Target, the chemotaxis protein CheW from Bacillota: MNEQKFVIFRLETEEYALDILKVQGIERMLPITRVPKTPNFVEGVCNLRGSIVPVVDLRQRFNLPKKENDDNTRIIVVSLADVKVGLIVDSANDVITLKSEDIEPTPSVIDSIDTKFISGVGKLGERLIIILDLEKILNKEEIVEIKEIEK

Starting design, a 94-residue minibinder: SEEERIVDEMLRLIDEYQENVGVESFIRRVAREFGVQIGEIDAEEVNDPDRVNFFLGRDGRVAVRLRIPGQEPQYVDPPAQEFLRFLRELARQQ

Predicted structure:
């Protein structure tokens, strides 16, 4: 298909996109129970309609300054390595469709925040949207640690 | 914001309907209202509240996703106010 749907979220002033097929849903902030001995980007777990879901702070994952949660803060629930993971983001209030012609490959000469996380850059009018590769946001060791939280 | 209130109301209405009536019934009502052709549904396989999700866009539309096991996800993109009106009507009928 030459069109693809994306969930759009924001960290600081930048817009990011996730393939909607990887997104289970978008939730308001839920009570989070801290889990000891987890990586610093893991906030803990939440109870999503009976399921225990580990929650990751994307600002901390990307080494961005911390931000206090507010009314715009959202948890994007994604499927990652056969488990559900919640991603805390500054806001998640848009869904767009992009044609493949509006998606450009990650520039090799631009030094961005670790280009391994990026699968491309989408253009929608004046908006430049960083398209993430969800399966590369966490490395294999980190995925193993997150799976252990569920056990 | 008004967008945030709309999303909160949609979430609440969906959760209440699924809890009071059931996920399979909700899928069928959404499919009938918005003209989605759905295949055979095994009620025990669709008893998961994540089978109907929505994603509000800035263009005044909502992407409503139906996930039925064994089938590709299906989307309808009604105006957000139309989807909200539908959810409110379902709640009133309870």
């Amino acid at each position: 298909m030459n069109e693809q749907k994306f969930v759009i979220f924001r960290l600081e002033t930048e817009e990011y996109a996730l393939d909607i097929l990887k997104v289970q849903g978008i939730e308001r902030m839920l009570p989070i129970t801290r889990v000891p001995k987890t990586p610093n980007f893991v906030e803990g777990v939440c109870n999503l309609r009976g399921s225990i879901v580990p929650v990751v702070d994307l600002r901390q994952r990307f080494n961005l300054p911390k931000k206090e949660n507010d009314d715009n803060t959202r948890i994007i629930v994604v499927s990652l390595a056969d488990v559900k993971v919640g991603l805390i983001v500054d806001s998640a209030n848009d869904v767009i469709t992009l044609k493949s012609e509006d998606i450009e490959p990650t520039p090799s000469v631009i030094d961005s925040i670790d280009t391994k996380f990026i699968s491309g850059v989408g253009k929608l009018g004046e908006r430049l949207i960083i398209i993430l590769d969800l399966e590369k946001i966490l490395n294999k060791e980190e995925i193993v640690e997150i799976k252990e939280i569920e056990k | 914001s008004e967008e945030e209130r709309i999303v909160d109301e949609m979430l609440r209405l969906i959760d209440e309907y699924q809890e009071n009536v059931g996920v399979e019934s909700f899928i069928r009502r959404v499919a009938r209202e918005f003209g989605v052709q759905i295949g055979e549904i095994d009620a025990e396989e669709v008893n998961d509240p994540d089978r109907v999700n929505f994603f509000l866009g800035r263009d005044g539309r909502v992407a409503v996703r139906l996930r039925i096991p064994g089938q590709e996800p299906q989307y309808v993109d009604p105006p957000a106010q139309e989807f909200l009106r539908f959810l409110r009507e379902l709640a009133r009928q309870q």

The site lay mainly on CheW's strands. Binder F55 rested against target V7, I20, V23, I26 and V95, and binder Y75 against target K5 and I20. Binder N53, R65 and R67 hydrogen-bonded to the target's I20 to Q24 stretch. Salt bridges ran from binder to target: E4 to R74, D8 to R28, D50 to R49 and K84, R58 to E15 and D94, and D77 to K5. All structures and binding outcomes here were computed, not measured.

The first step, Y75->I, improved predicted binding and became the current lead. On the binder's third strand, tyrosine had touched target K5 and I20. Isoleucine kept the K5 contact, and binder R67 gained a hydrogen bond to the backbone of target L21. A compact aliphatic group may have suited the lysine's carbon chain while letting its neighbours settle.

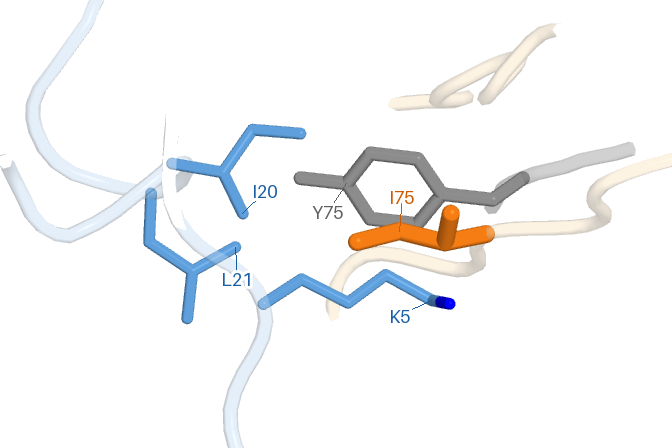
Y75->I beside target K5, I20 and L21, with the old side chain gray, the new one orange and target residues blue. Only one of the repeated predictions is pictured each time, with dashes for its possible hydrogen bonds; the text follows the consensus of the predictions, so the two can differ.

E4->D + R65->V outperformed the current lead in silico and was carried forward. In the binder's first helix, the shorter acid still paired with target R74. On the second strand, valine traded arginine's hydrogen bonds to the target I20 and V23 backbones for nonpolar contact with I20. Binder R67 picked up the V23 backbone, while binder N53 and F55 settled against target Q24 and G25, respectively. Closer packing was a plausible cause, though neither edit could be credited alone.

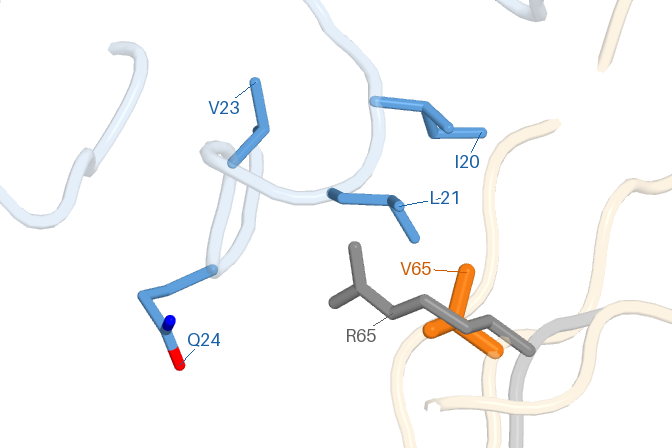
R65->V with target I20, L21, V23 and Q24.

D4->E + I75->Y was a far poorer predicted binder. Glutamate only grazed target R28 and R74, losing the R74 salt bridge. Tyrosine touched target K5 but not L21, which I75 now reached in the lead. New contacts from binder A63 to target K5, and from binder R67 to target I20 and Q24, did not compensate. Either reversal, or both, could have been responsible.

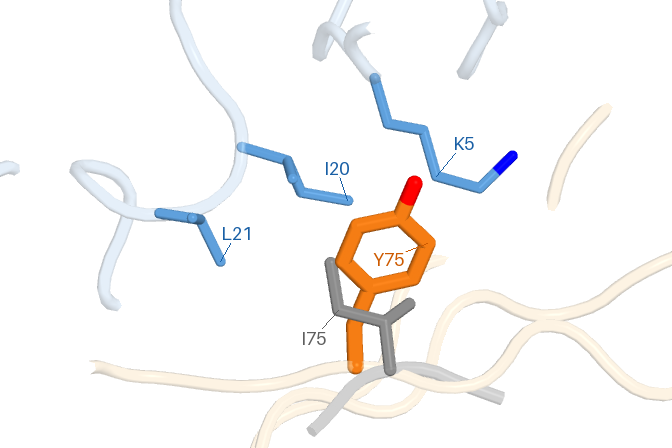
I75->Y with target K5, I20 and L21.

With N53->Q + I75->V, predicted binding was reduced. Glutamine on the first strand held target Q24 as asparagine had, through packing and a hydrogen bond to its backbone. Valine, one carbon smaller than isoleucine, kept target K5 but lost L21. That suggested a packing defect, although a cost from the more flexible glutamine could not be excluded.

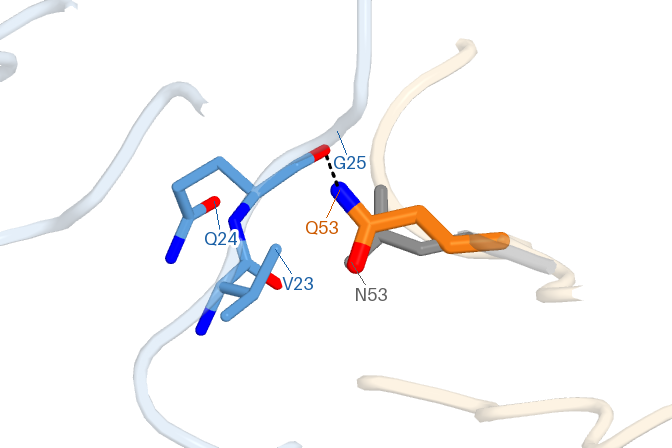
N53->Q with target V23, Q24 and G25.

R58->D was predicted to diminish binding sharply. This loop arginine had formed salt bridges with target E15 and D94, despite lying near target R127. Aspartate kept the packing and backbone hydrogen bond with D94, but lost both bridges and placed a negative charge beside that acid. Repulsion probably contributed to the drop.

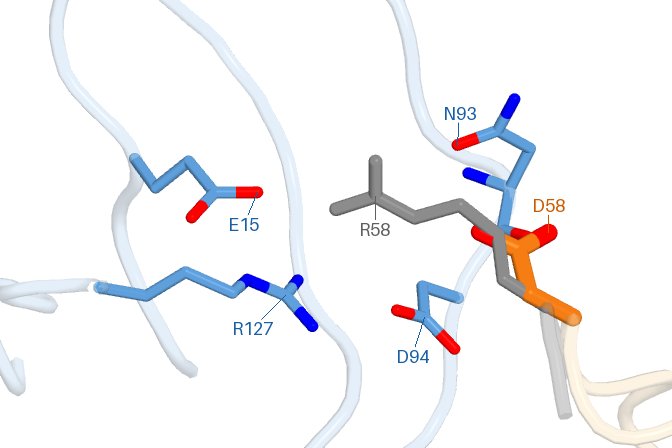
R58->D with target E15, N93, D94 and R127.

D8->H + F55->W underperformed badly in silico. Histidine in the first helix gave up the salt bridge to target R28. Tryptophan on the first strand stayed on the hydrophobic patch but lost target V7 and G25, and binder N53 no longer rested against target Q24. The larger ring may have fitted poorly, but its effect could not be separated from the lost charge.

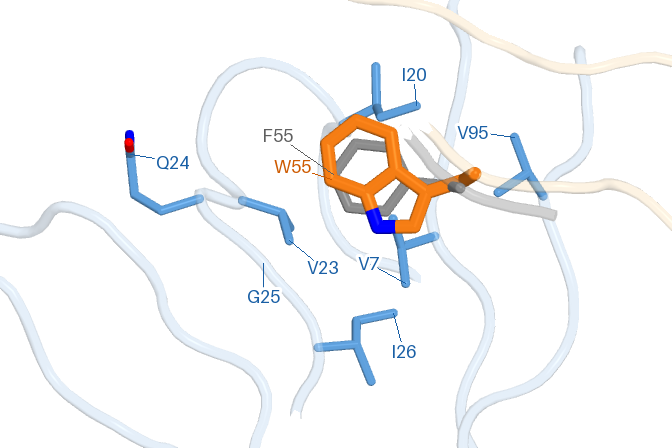
F55->W with target V7, I20, V23, Q24, G25, I26 and V95.

The next step, R58->Y, was predicted to bind worse. Tyrosine lay against target N93 and D94 and preserved the backbone hydrogen bond to D94, without either salt bridge. A neutral ring would avoid aspartate's repulsion, consistent with the smaller penalty, but its rigid bulk may have been awkward here.

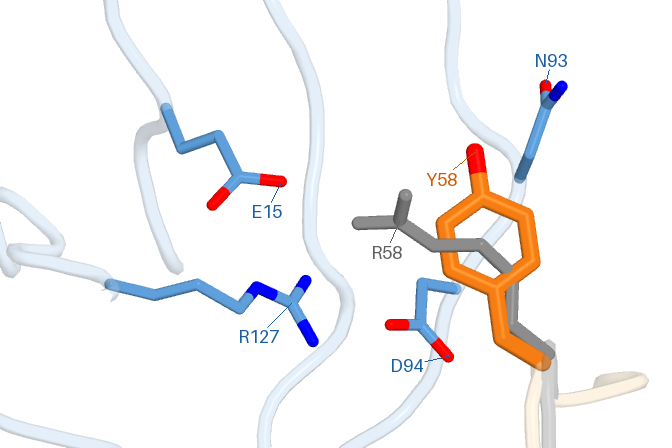
R58->Y with target E15, N93, D94 and R127.

E44->D left predicted binding essentially unchanged and was not kept. Neither acid made lasting contact with CheW from this binder loop, so shortening the side chain presumably altered little at the interface.

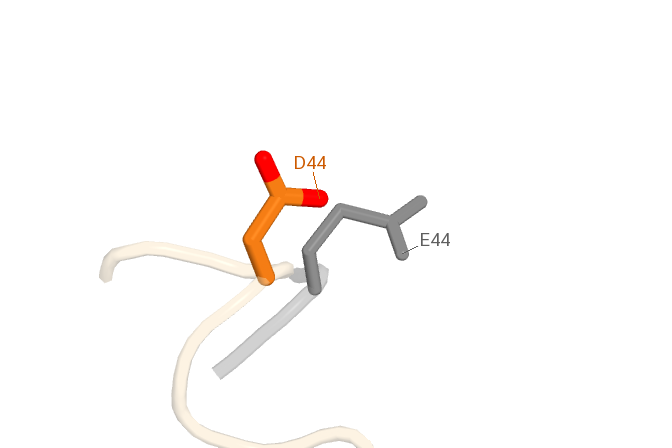
E44->D, with no target residue close enough to draw.

F55->L + D77->W greatly reduced predicted binding. In the lead, phenylalanine had covered target V7, I20, V23, G25, I26 and V95, while the loop aspartate had paired with target K5. The edits removed both that aromatic ring and that charge. The variant could not be placed reliably on CheW, so there were no new contacts to interpret or to apportion the loss.

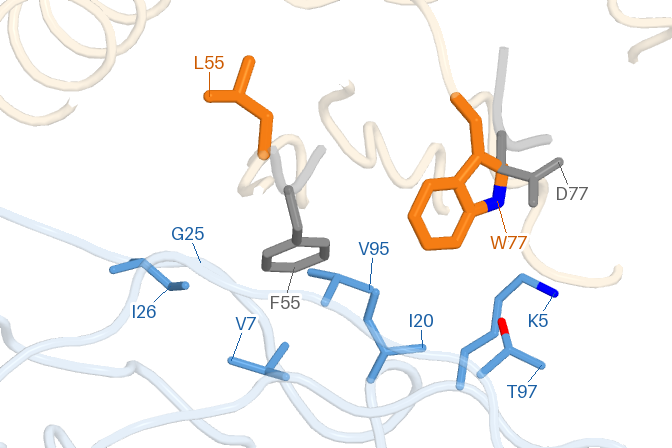
F55->L + D77->W with target K5, V7, I20, G25, I26, V95 and T97.

N53->Y made a poorer predicted binder. Tyrosine leaned on target Q24 and G25 but dropped the hydrogen bond to the Q24 backbone. Exposed backbone groups favor a precisely placed polar partner, and the small amide apparently offered something that ring packing could not replace.

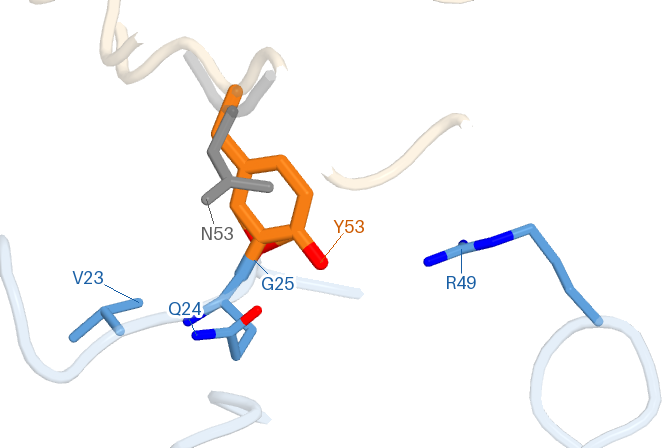
N53->Y with target V23, Q24, G25 and R49.

N47->S performed about as well as the current lead in silico, and N47 stayed. Both small polar residues sat in a binder loop without steadily engaging the target, which fitted the neutral result.

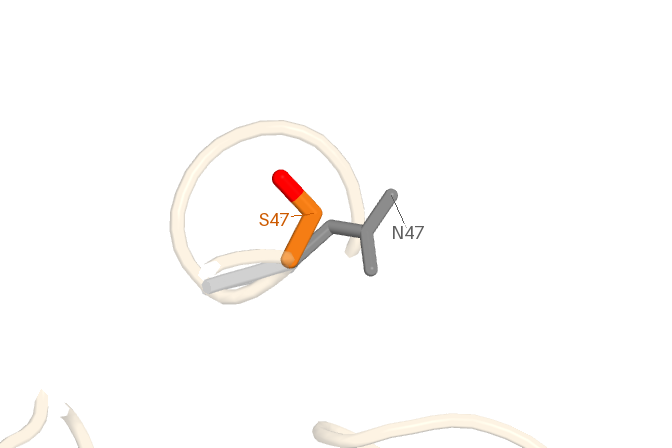
N47->S, with no target residue near enough to show.

Predicted binding fell with G57->R. Glycine on the first strand had only brushed target N93, D94 and V95. Arginine added packing with V95, but brought positive charge near target K5, and binder D77 stopped packing against that lysine. Repulsion or crowding probably outweighed the added contact.

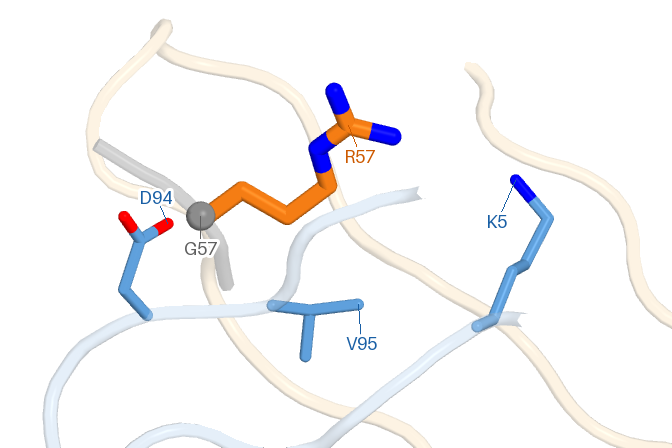
G57->R with target K5, D94 and V95.

After R58->M, predicted binding was about the same, so the lead retained arginine. Methionine kept the packing and backbone hydrogen bond with target D94. It lost both salt bridges, but also shed the like-charge encounter with target R127. The bridges thus looked dispensable: taken with aspartate and tyrosine, this suggested a preference for a long, flexible side chain without negative charge.

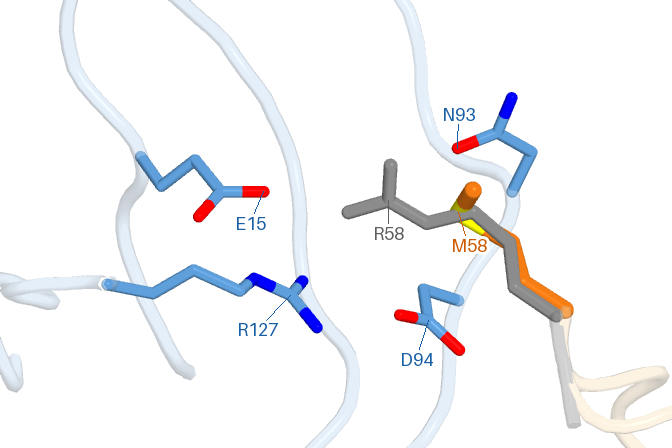
R58->M with target E15, N93, D94 and R127.

I75->W underperformed the current lead in silico. Tryptophan touched target K5 but lost L21, while binder A63 gained contact with K5 and binder R67 bonded to the target I20 backbone. The tyrosine and valine variants had also lacked the L21 contact, and this single edit supported the idea that isoleucine's shape mattered more than size.

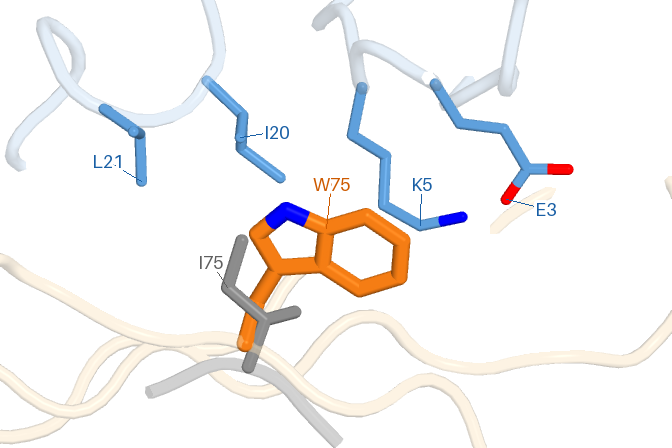
I75->W with target E3, K5, I20 and L21.

L11->R was predicted to boost binding and became the current lead. Neither leucine nor arginine made a persistent target contact from this position in the first helix, so the contacts did not explain the gain.

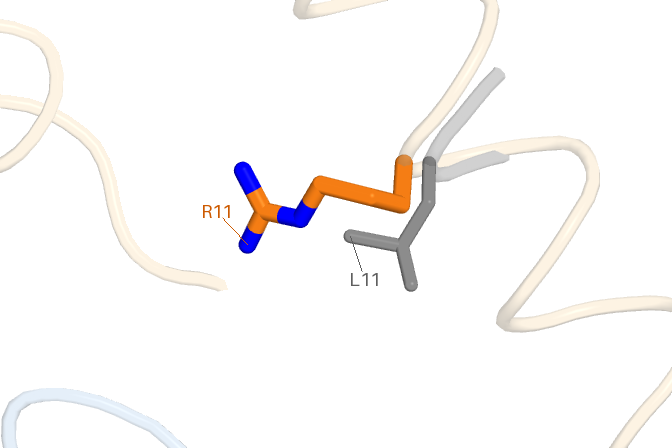
L11->R, with no target residue within drawing range.

Against that lead, D4->N + D50->I was predicted to bind worse. Binder D4 had bridged target R28 and R74, which the similarly sized but neutral asparagine only skimmed. Loop residue D50 had paired with target K84, whereas isoleucine found no stable partner. Lost charge pairing was the likely cause, with each edit's share unresolved.

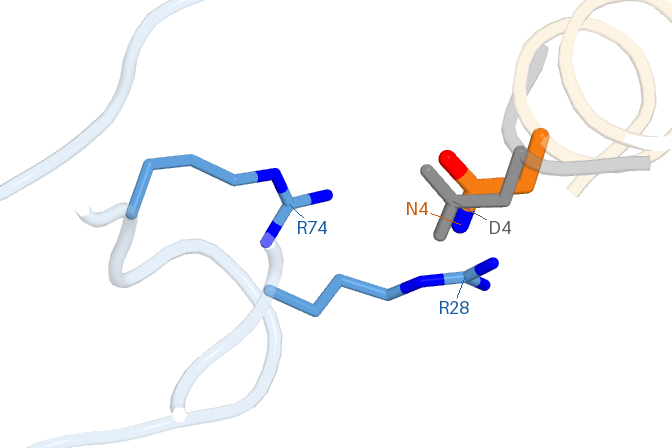
D4->N with target R28 and R74.

I6->E made no appreciable difference to predicted binding and was not adopted. This position in the first helix had no sustained contact with CheW before or after, which may explain why a new charge was tolerated.

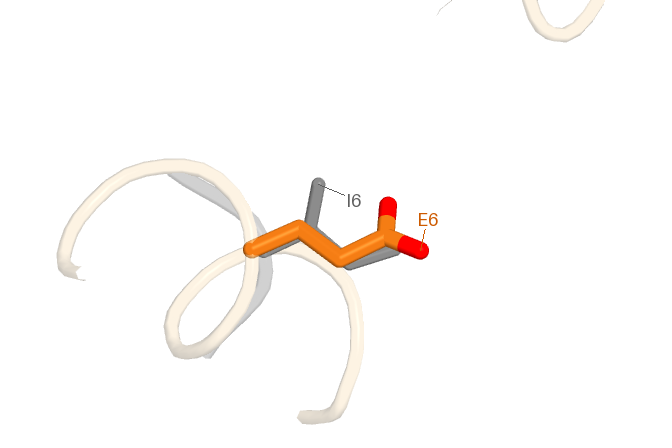
I6->E, with no target residue close enough to appear.

The best design combined E4->D + L11->R + R65->V + Y75->I and was predicted to bind far better than the start, with a confidently modelled interface. Its sequence: SEEDRIVDEMRRLIDEYQENVGVESFIRRVAREFGVQIGEIDAEEVNDPDRVNFFLGRDGRVAVVLRIPGQEPQIVDPPAQEFLRFLRELARQQ

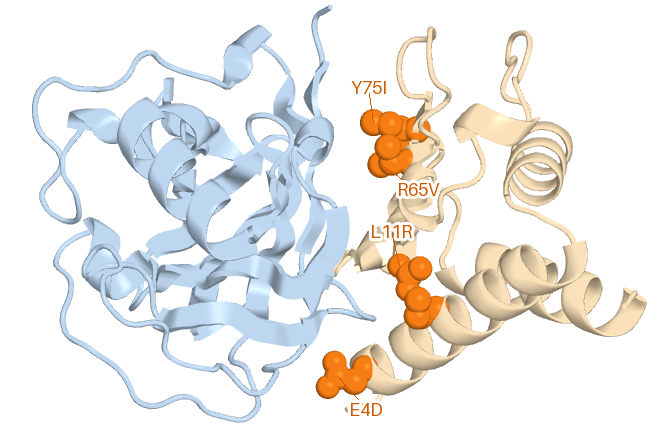
The whole final complex, with the target pale blue, the binder pale orange and side chains that differ from the start as orange spheres.

Overall, the predictions favored a closely fitted hydrophobic centre: binder F55 on the target patch around V7, I20, V23, I26 and V95, binder V65 against target I20, and binder I75 spanning target K5 and L21. Beside it, the favored design met the target backbone with hydrogen bonds, from the small amide of binder N53 to Q24 and from binder R67 to L21 and V23. It also matched CheW's basic residues with acids, placing binder D4 at target R28 and R74, D8 at R28, D50 at K84 and D77 at K5. Support for those acids, F55 and V65 came from contacts and paired edits only. Binder position 58 did best with a long, flexible arginine or methionine against target D94, and arginine was favored at binder position 11 for no evident reason.

On the binder, the predictions argued against an acid or tyrosine at 58, large aromatics at 53 and 75, and arginine in place of G57 near target K5. Combinations that replaced F55 or stripped away the salt-bridging acids were also disfavored.